# Sequence changes in a three-helix minibinder against a bacterial glutamine amidotransferase domain

## The target and its site

The target is a glutamine amidotransferase domain-containing protein from Bacteria, and the sequence used here may be one domain of it. Enzymes of this family typically draw on glutamine as a source of nitrogen.

Target sequence: MIVIIDNYDSFTYNLYQYIGHFYEDLIVLKNDDIKIDNLEFNKVKAFIFSPGPGHPNKSGKMPSLIKKYSSKIPMLGICLGHQALVEYYGGSIISASEICHGKVHEIEHYSNSFIFSGVKKHFKATRYHSLIACKKTFPDCLEITASTKINNEIMAIKHKHQMICGLQFHPESIETEHGLTMIKNFINEVI

The site combines several surfaces. A loop at Tyr8, Asp9 and Ser10 runs into a helix that presents Phe11, Tyr13, Asn14, Tyr16 and Gln17. Beside it lie strand residues, among them Lys30, His101, Gly102, Thr126 and Tyr128, and a loop spanning Glu172 to Glu175. The surface is therefore mixed: aromatic rings, exposed backbone, one basic side chain and an acidic edge.

The binder is a 63-residue minibinder built from three helices.

Starting binder sequence: QHLSDEDIERVVSIFREAGDDDLAEVARQRLEIFSVELDEATARRFLAQLLDNAEAALRVARQ

Folding the sequences together gives this model.
Amino acid sequence: MIVIIDNYDSFTYNLYQYIGHFYEDLIVLKNDDIKIDNLEFNKVKAFIFSPGPGHPNKSGKMPSLIKKYSSKIPMLGICLGHQALVEYYGGSIISASEICHGKVHEIEHYSNSFIFSGVKKHFKATRYHSLIACKKTFPDCLEITASTKINNEIMAIKHKHQMICGLQFHPESIETEHGLTMIKNFINEVI
Amino acid sequence: QHLSDEDIERVVSIFREAGDDDLAEVARQRLEIFSVELDEATARRFLAQLLDNAEAALRVARQ
């Protein structure tokens, strides 16, 4: 099964629908749901961490799931989930240069991640965040896989050795180009 | 404001019917921000997406 950890995001079921195009055995659990503790983790093919409000260190059981299973179970983090992954691996999460409340910006990917297979090198994506990963403290075990065109703010990451991907932008947004393709690429890699 | 109170309440009421009052309030705040900060066409596309999201949440809740 694939487990979506919902960080109380208004778009979680759009993400559910996008993943559901490619994989049926899919459940959604709130980040504080006690059912997380009863998961058969050997049957979990991936965790998908949703967007959400606030700082990633105040997101229920998400940080402990990352700590326990990031070396064992594939993970995709989106917005807040991306930030939680970066923070776990030792990166700092700082204020973004601009607060984005549904703004659409041009992203450049570096063709160094499978998640961007079949995605145009430059594409528009929706951003909903006030926090971003700091370049100065970016962890050596992670790679930057996409950035904003205009000011090179980090928009995507991968781990060098583990099946971990993060997207700061929203692939589930109707205004994000190739969003369904990026979701497909992740799902096909982990199923 | 590009979105009416009626537009916003439509989304909010579906999340409440799905039994998710917390998400209903998150959606309200989000739509209020979109209504002010985005151009009308973009705000209305996000309204449509949130309606679709809320309906999906309700279908799952009725499982």
């Amino acid at each position: 099964m694939i487990v979506i950890i919902d960080n109380y995001d208004s778009f979680t079921y759009n993400l559910y629908q996008y993943i559901g195009h490619f994989y049926e055995d899919l459940i959604v659990l709130k980040n504080d749901d006690i059912k997380i503790d009863n998961l058969e983790f050997n049957k979990v093919k991936a965790f998908i961490f949703s967007p959400g409000p606030g700082h990633p260190n105040k997101s229920g059981k998400m940080p402990s799931l990352i700590k326990k299973y990031s070396s064992k179970i594939p993970m995709l983090g989106i917005c807040l989930g991306h930030q939680a992954l970066v923070e776990y691996y030792g990166g700092s999460i700082i204020s973004a240069s601009e607060i984005c409340h549904g703004k659409v910006h041009e992203i450049e990917h570096y063709s160094n991640s499978f998640i961007f297979s079949g995605v145009k090198k430059h594409f528009k994506a929706t951003r909903y965040h006030s926090l971003i990963a700091c370049k100065k403290t970016f962890p050596d075990c992670l790679e930057i896989t996409a950035s904003t065109k205009i000011n090179n703010e980090i928009m995507a990451i991968k781990h060098k050795h583990q099946m971990i991907c993060g997207l700061q932008f929203h692939p589930e947004s109707i205004e994000t180009e190739h969003g369904l393709t990026m979701i497909k690429n992740f799902i096909n890699e982990v199923i | 404001q590009h979105l009416s109170d009626e537009d916003i309440e439509r989304v909010v009421s579906i999340f409440r019917e799905a039994g998710d009052d917390d998400l209903a309030e998150v959606a309200r705040q989000r739509l209020e921000i979109f209504s002010v900060e985005l151009d009308e066409a973009t705000a209305r596309r996000f309204l449509a997406q949130l309606l679709d999201n809320a309906e999906a949440a309700l279908r799952v809740a009725r499982q």

In the starting model, binder helix 3 lies along the target helix. Asn53 hydrogen-bonds to the backbone of target Ser10, Tyr13 and Asn14, Gln49 reaches the backbone of Glu172 and Ile174, and Arg45 forms a salt bridge with Glu175. Helix 2 contributes Leu23 against Tyr8 and Asp9, Phe34 against Phe11 and Tyr128, and Glu37 hydrogen-bonded to His101. Asp20, in the loop before helix 2, pairs with Lys30.

All structures and binding outcomes below are model predictions, and experiments could disagree with them. Each variant is compared with the baseline, meaning the best design so far; a variant replaces the baseline only if it is predicted to bind better.

## Phenylalanine in place of Arg45

Against the baseline, phenylalanine in place of Arg45 is predicted to leave the protein a poorer binder. Arg45, on helix 3, packs against target Ile174 and Glu175 and forms a salt bridge with Glu175. The model gives no reliable pose for the variant, but phenylalanine carries no charge, so loss of the salt bridge is a likely reason.

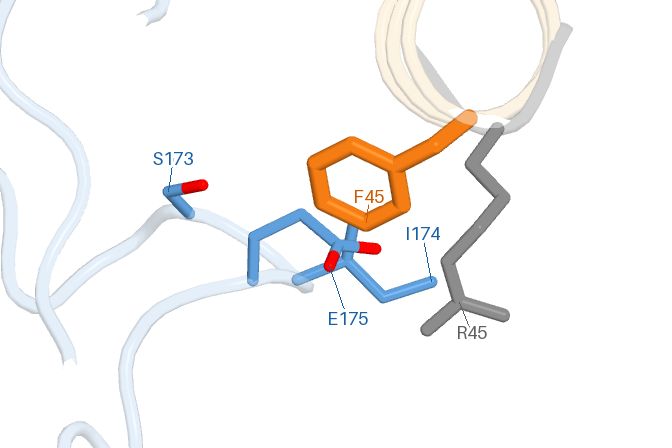
Phenylalanine (orange) in place of Arg45 (gray), laid onto the earlier design's pose, with target Ser173, Ile174 and Glu175 in blue. Dashes in these pictures mark polar contacts in a single prediction; only those that persist from model to model count as bonds in the text.

## Phenylalanine in place of Leu23 and tryptophan in place of Leu38

The baseline carrying phenylalanine in place of Leu23 and tryptophan in place of Leu38 is predicted to underperform the original in binding the target. Leu23, on helix 2, packs against Tyr8 and Asp9; Leu38, in the following loop, only grazes His101 and Gly102. Both replacements are larger, and may fit poorly, but the variant's placement is uncertain and the two effects cannot be separated.

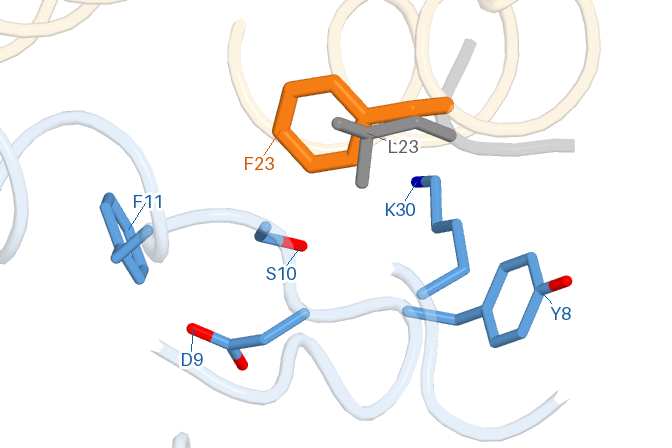
Phenylalanine in place of Leu23, with target Tyr8, Asp9, Ser10, Phe11 and Lys30.

## Asparagine in place of Asp22 and glycine in place of Ala57

Asparagine in place of Asp22 together with glycine in place of Ala57 has essentially no predicted effect on binding. In the baseline, Asp22 on helix 2 packs against Tyr8, and Ala57 on helix 3 packs against Tyr13. Both mutations are modest in size, which may be why the pair is tolerated, although the variant's contacts are not resolved with confidence. The baseline is kept.

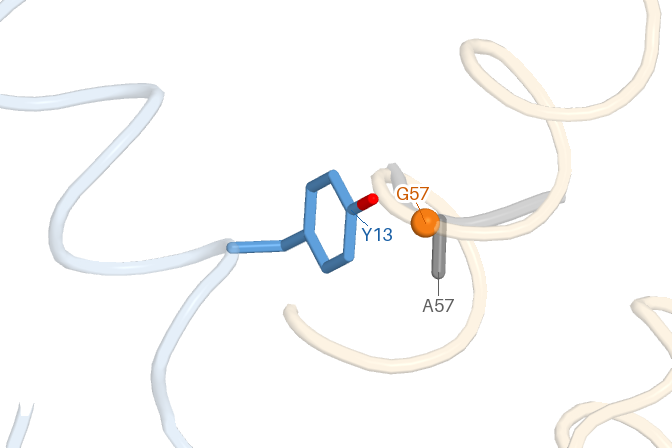
Glycine in place of Ala57, with target Tyr13.

## Asparagine in place of Leu23 and isoleucine in place of Asn53

The model says that asparagine in place of Leu23 with isoleucine in place of Asn53 weakens the interface with the target. The pair exchanges polarity at two places: Leu23 offers a greasy surface to Tyr8 and Asp9, while Asn53, on helix 3, hydrogen-bonds to the backbone of Ser10, Tyr13 and Asn14. Isoleucine's side chain cannot make those hydrogen bonds, a plausible part of the loss, but no dependable pose shows how the cost divides.

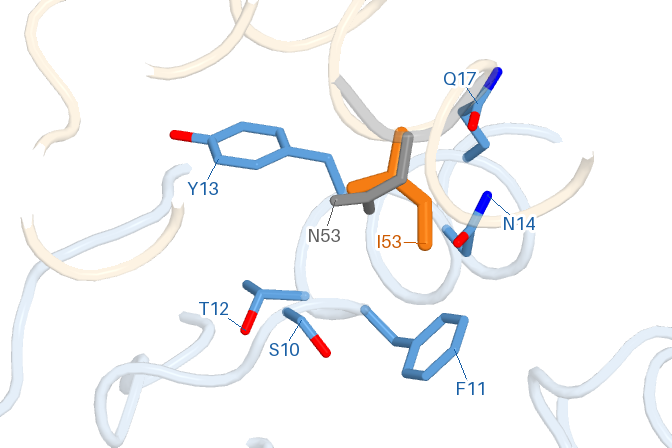
Isoleucine in place of Asn53, laid onto the earlier design's pose, with target Ser10, Phe11, Thr12, Tyr13, Asn14 and Gln17.

## Histidine in place of both Arg45 and Asn53

Histidine in place of Arg45 and of Asn53 is predicted to leave the protein a weaker binder. The baseline loses its arginine beside Glu175 and its asparagine beside the Ser10 to Asn14 stretch. Histidine can hydrogen-bond, but it is bulkier than asparagine and less reliably charged than arginine. Either difference could matter; without a trustworthy pose, neither can be singled out.

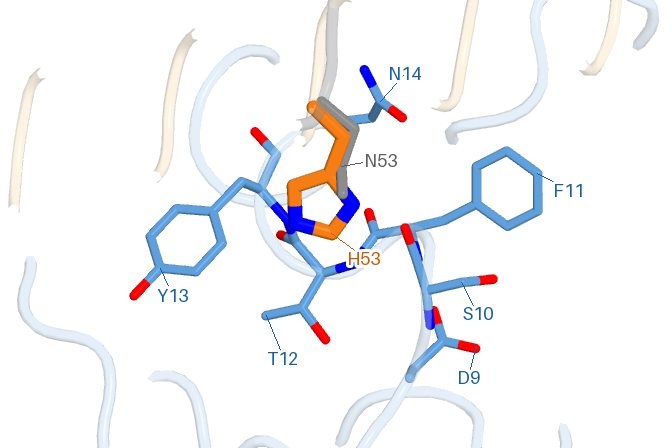
Histidine in place of Asn53, laid onto the earlier design's pose, with target Asp9, Ser10, Phe11, Thr12, Tyr13 and Asn14.

## Isoleucine in place of Phe34 and phenylalanine in place of Asn53

Against the baseline, isoleucine in place of Phe34 with phenylalanine in place of Asn53 is predicted to give a poorer binder. Phe34, on helix 2, sets an aromatic ring against Phe11 and Tyr128, and isoleucine has no ring to offer there. At position 53, phenylalanine removes a polar side chain that hydrogen-bonds to the target backbone. Both changes are plausible contributors, and the variant's pose is too uncertain to weigh them.

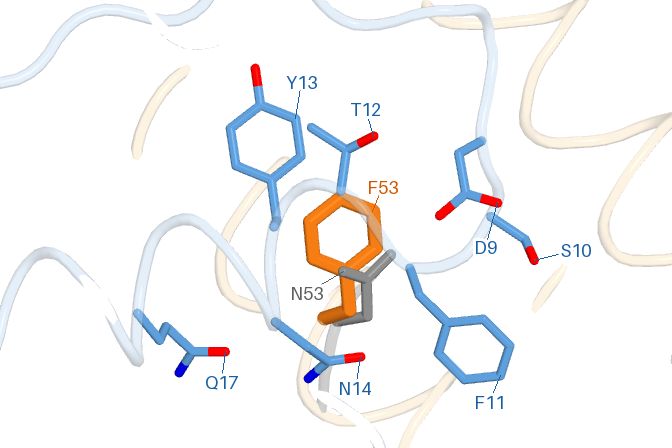
Phenylalanine in place of Asn53, laid onto the earlier design's pose, with target Asp9, Ser10, Phe11, Thr12, Tyr13, Asn14 and Gln17.

## Leucine in place of Asp20 and proline in place of Ala56

With leucine in place of Asp20 and proline in place of Ala56, the variant is predicted to underperform the baseline. Asp20 forms a salt bridge with Lys30, which uncharged leucine cannot make. Ala56 packs against Gln17 from within helix 3, where proline tends to disturb helical structure. The model does not place the variant confidently, so the share of each mutation stays open.

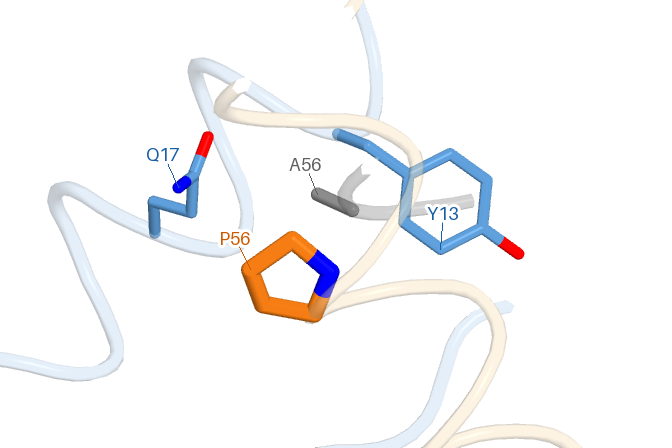
Proline in place of Ala56, laid onto the earlier design's pose, with target Tyr13 and Gln17.

## Alanine in place of Val12 and arginine in place of Ile33

Alanine in place of Val12 with arginine in place of Ile33 is predicted to weaken binding. Val12, on helix 1, has no steady contact with the target, whereas Ile33, on helix 2, packs against His101. Putting a charged side chain where a greasy one sits may be costly, but Val12 could matter to the binder's own fold, and the new contacts are unresolved.

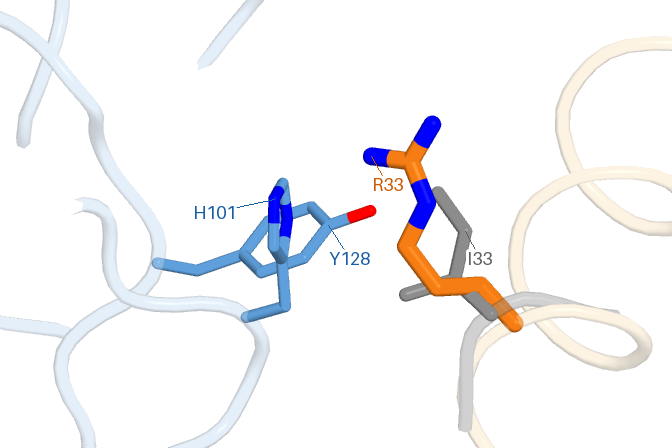
Arginine in place of Ile33, with target His101 and Tyr128.

## Proline in place of Ala27

The model says that proline in place of Ala27 leaves the interface with the target about as strong as before. Position 27, on helix 2, lightly touches Ser10 with either residue. Elsewhere, Leu23 loses its packing against Asp9. Proline often strains a helix, and the contacts do not explain why no penalty is predicted here. The baseline stays unchanged.

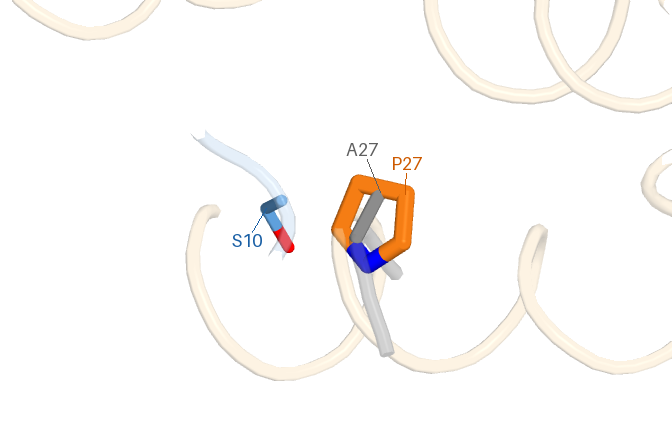
Proline in place of Ala27, with target Ser10.

## Leucine in place of Phe15 and alanine in place of Arg59

Leucine in place of Phe15 together with alanine in place of Arg59 is predicted to leave a weaker binder. In the baseline, Phe15 on helix 1 makes slight contact with Ser10, and Arg59 on helix 3 makes slight contact with Gln17. Such minor contacts do not readily account for the loss, and the variant has no secure pose to clarify it.

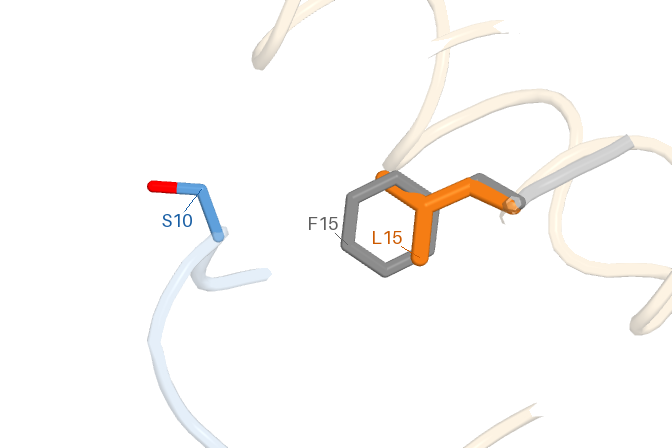
Leucine in place of Phe15, laid onto the earlier design's pose, with target Ser10.

## Arginine in place of Glu37 and phenylalanine in place of Arg45

Against the baseline, arginine in place of Glu37 with phenylalanine in place of Arg45 is predicted to make a poorer binder. Glu37, on helix 2, hydrogen-bonds to His101, and its replacement reverses the charge. Phenylalanine at position 45 is predicted to be harmful by itself, so it may explain some of this loss; what the change at position 37 adds is unknown. The model offers no firm pose.

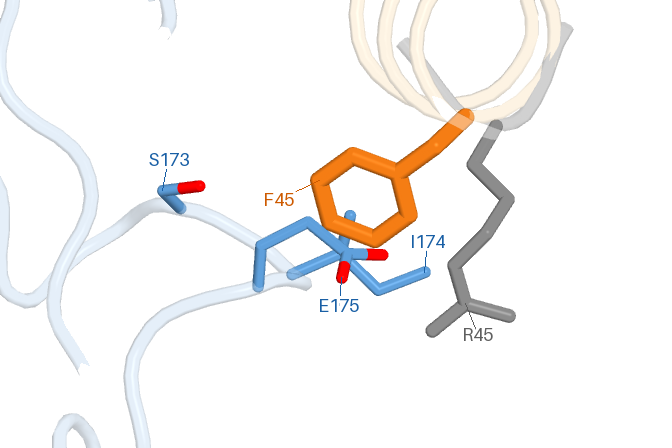
Phenylalanine in place of Arg45, in the variant that also changes Glu37, laid onto the earlier design's pose, with target Ser173, Ile174 and Glu175.

## Glutamine in place of Asp20 and aspartate in place of Val26

Carrying glutamine in place of Asp20 and aspartate in place of Val26, the variant is predicted to outperform the baseline. Glutamine exchanges the salt bridge with Lys30 for a hydrogen bond. On helix 2, Val26 hardly meets the target, while Asp26 packs against Ser10 and hydrogen-bonds to both its side chain and its backbone. Those polar contacts probably help, despite the nearby like charge of target Asp9. Phe15, Leu23 and Phe46 also gain packing, against Ser10, Tyr13 and Phe11 respectively. Both mutations enter the new baseline, with their separate contributions unknown.

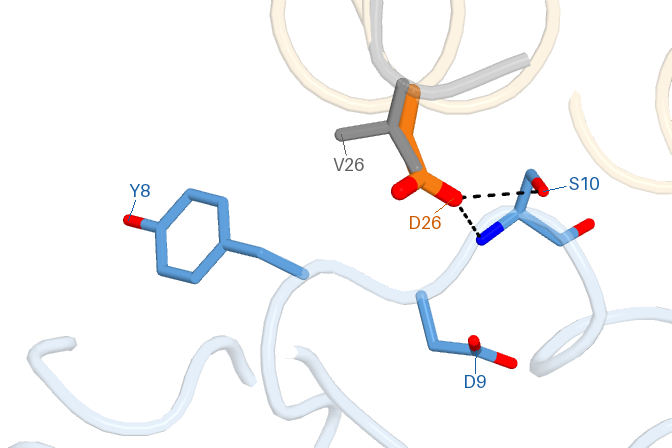
Aspartate in place of Val26, with target Tyr8, Asp9 and Ser10.

## Valine in place of Ala56

Valine in place of Ala56 is predicted to weaken binding severely. Ala56 packs against Gln17 on the target helix. Valine is only slightly larger and equally nonpolar, so a lack of room at this helix-to-helix contact is a reasonable inference. The variant's own pose is not reliable enough to confirm it.

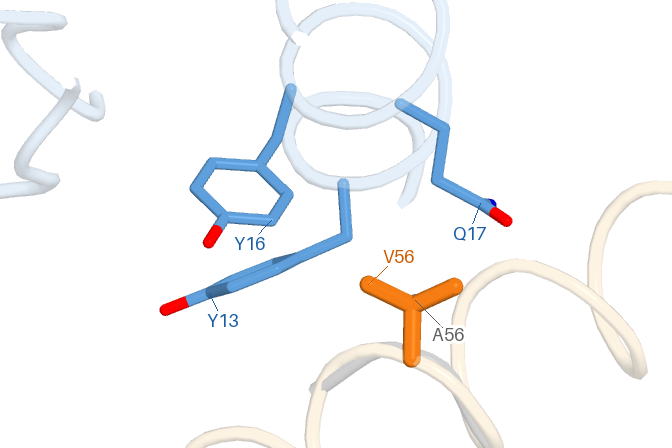
Valine in place of Ala56, laid onto the earlier design's pose, with target Tyr13, Tyr16 and Gln17.

## Histidine in place of Arg30 and tyrosine in place of Phe46

The model says that histidine in place of Arg30 with tyrosine in place of Phe46 strengthens the interface with the target. On helix 2, His30 gives up the salt bridge of Arg30 with Asp9 but keeps its packing on Phe11 and Tyr128 and adds a hydrogen bond to Tyr128. On helix 3, Phe46 packs against Phe11 and Glu175; Tyr46 instead packs against Gly102, Ile174 and Glu175, and hydrogen-bonds to Thr126 and the backbone of Gly102. Leu38 now packs against Gly102 too. The added hydrogen bonds are a likely reason for the gain, which belongs to the pair. Both mutations join the baseline.

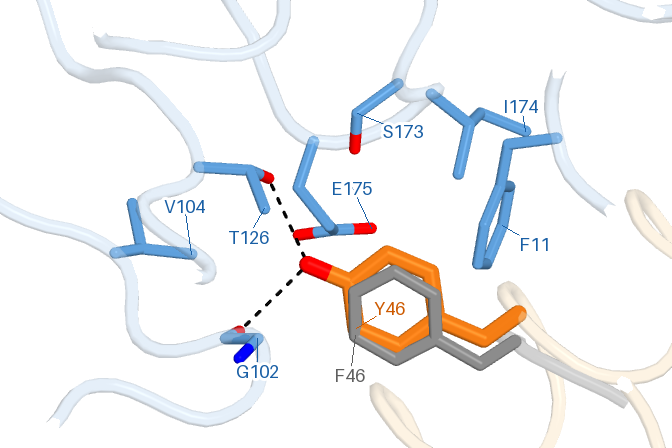
Tyrosine in place of Phe46, with target Phe11, Gly102, Val104, Thr126, Ser173, Ile174 and Glu175.

## Aspartate in place of Leu38

Aspartate in place of Leu38 is predicted to leave a much weaker binder. Leu38 packs against Gly102, whereas Asp38 has no steady contact with the target, as might be expected when a charged side chain replaces a greasy one. The change reaches further: Tyr46 loses its hydrogen bond to Thr126, and Gln49 loses both its packing on Ile174 and its hydrogen bond to that residue's backbone. New packing of Gln49 on Phe11 does not make up for this.

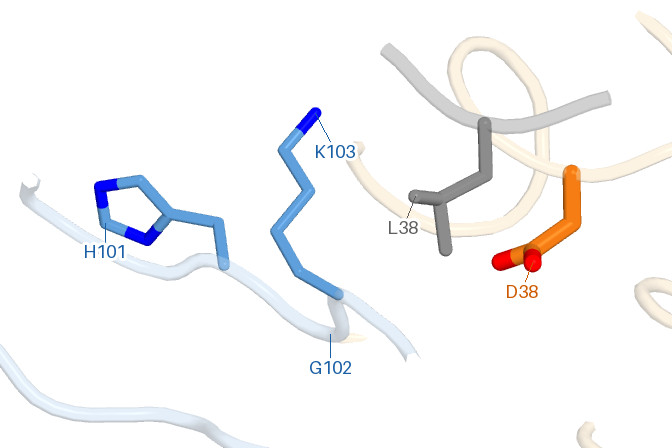
Aspartate in place of Leu38, with target His101, Gly102 and Lys103.

## Leucine in place of His30

Against the baseline, leucine in place of His30 is predicted to give a far poorer binder. His30 packs against Phe11 and Tyr128 and hydrogen-bonds to Tyr128. Leucine is neither aromatic nor able to hydrogen-bond through its side chain, which probably accounts for much of the loss, although the model finds no convincing pose for it.

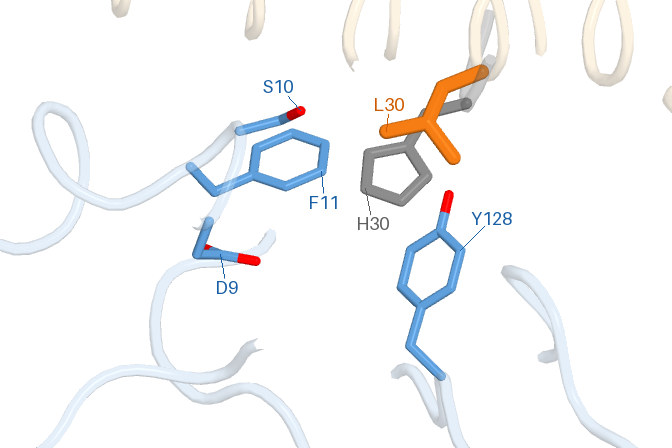
Leucine in place of His30, with target Asp9, Ser10, Phe11 and Tyr128.

## Alanine in place of Leu23 and tyrosine in place of Leu38

With alanine in place of Leu23 and tyrosine in place of Leu38, the variant is predicted to underperform the baseline by a wide margin. Leu23 packs against Tyr8, Asp9, Ser10 and Tyr13; Ala23 merely brushes Asp9 and Ser10. Tyr38 keeps the packing on Gly102 and adds hydrogen bonds to the backbone of His101 and Gly102. Lost greasy surface at position 23 is therefore the likelier cause, though the pair leaves this unproven. His30 also loses its hydrogen bond to Tyr128, and Thr42 and Arg45 lose packing on Glu175.

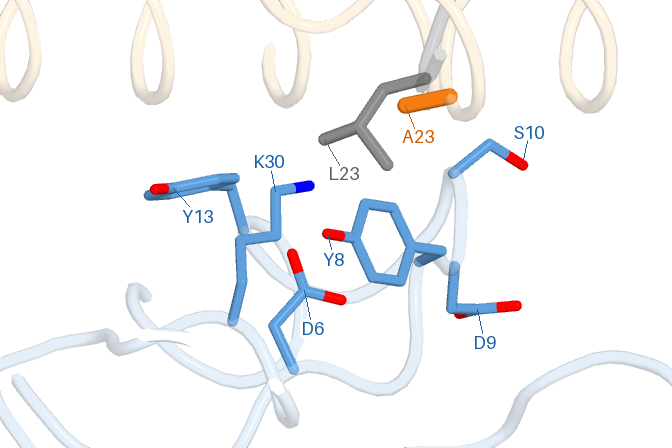
Alanine in place of Leu23, with target Asp6, Tyr8, Asp9, Ser10, Tyr13 and Lys30.

## Serine in place of Asn53

Serine in place of Asn53 is predicted to improve binding greatly. In the baseline, Asn53 hydrogen-bonds to the side chain of Asn14 and to the backbone of Ser10 and Asn14, and packs on Tyr13 and Asn14. Ser53 gives up the contacts with Asn14 but hydrogen-bonds to the backbone of Ser10 and Tyr13 and still packs on Tyr13. Nearby, Gln49 gains packing on Phe11 and a hydrogen bond from its own backbone to Asn14. A smaller side chain that remains polar may suit this close contact better. Serine is carried forward.

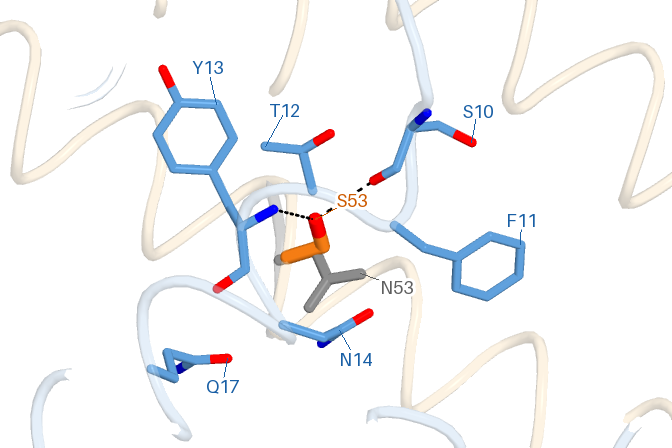
Serine in place of Asn53, with target Ser10, Phe11, Thr12, Tyr13, Asn14 and Gln17.

## The final design

The best design overall is the last baseline, with Gln20, Asp26, His30, Tyr46 and Ser53 in place of the starting residues. It is predicted to bind far better than the starting binder, and its modelled interface is confident.

Final binder sequence: QHLSDEDIERVVSIFREAGQDDLAEDARQHLEIFSVELDEATARRYLAQLLDSAEAALRVARQ

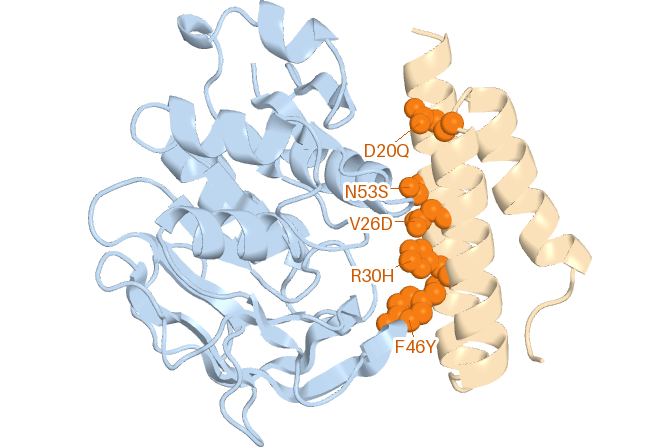
The whole final complex, with the target in pale blue, the binder in pale orange and the side chains that differ from the start as orange spheres.

## What this target wants from a binder

The predictions favor close, polar contact where binder helix 3 meets the target helix. Position 53 carries much of this: serine is favored over asparagine, while isoleucine, histidine and phenylalanine all appear in poorer variants, each alongside another mutation. Position 56 favors small alanine; valine is strongly disfavored, and proline appears in a weaker pair.

Around target Phe11 and Tyr128, the predictions favor a side chain at position 30 that both packs and hydrogen-bonds. Histidine does so, and leucine is a poor substitute. An aromatic residue at position 34 looks sensible, but its replacement was tested only in a pair. Tyrosine at position 46 can combine packing with hydrogen bonds to Gly102 and Thr126, though its benefit is not separated from that of His30.

At the Tyr8 to Ser10 loop, leucine at position 23 is the best-supported choice, with every alternative tested in combination. Aspartate at position 26 offers hydrogen bonds to Ser10, and glutamine at position 20 can still engage Lys30; their shared gain cannot be divided. Near Gly102, position 38 favors a nonpolar side chain over aspartate, while the larger aromatics remain unresolved.

At the acidic edge, arginine at position 45 is favored for its match with Glu175, and phenylalanine is disfavored. Above all, the predictions advise against adding bulk at tight helix contacts, placing charge on greasy contacts, or removing hydrogen-bonding groups that have partners on the target.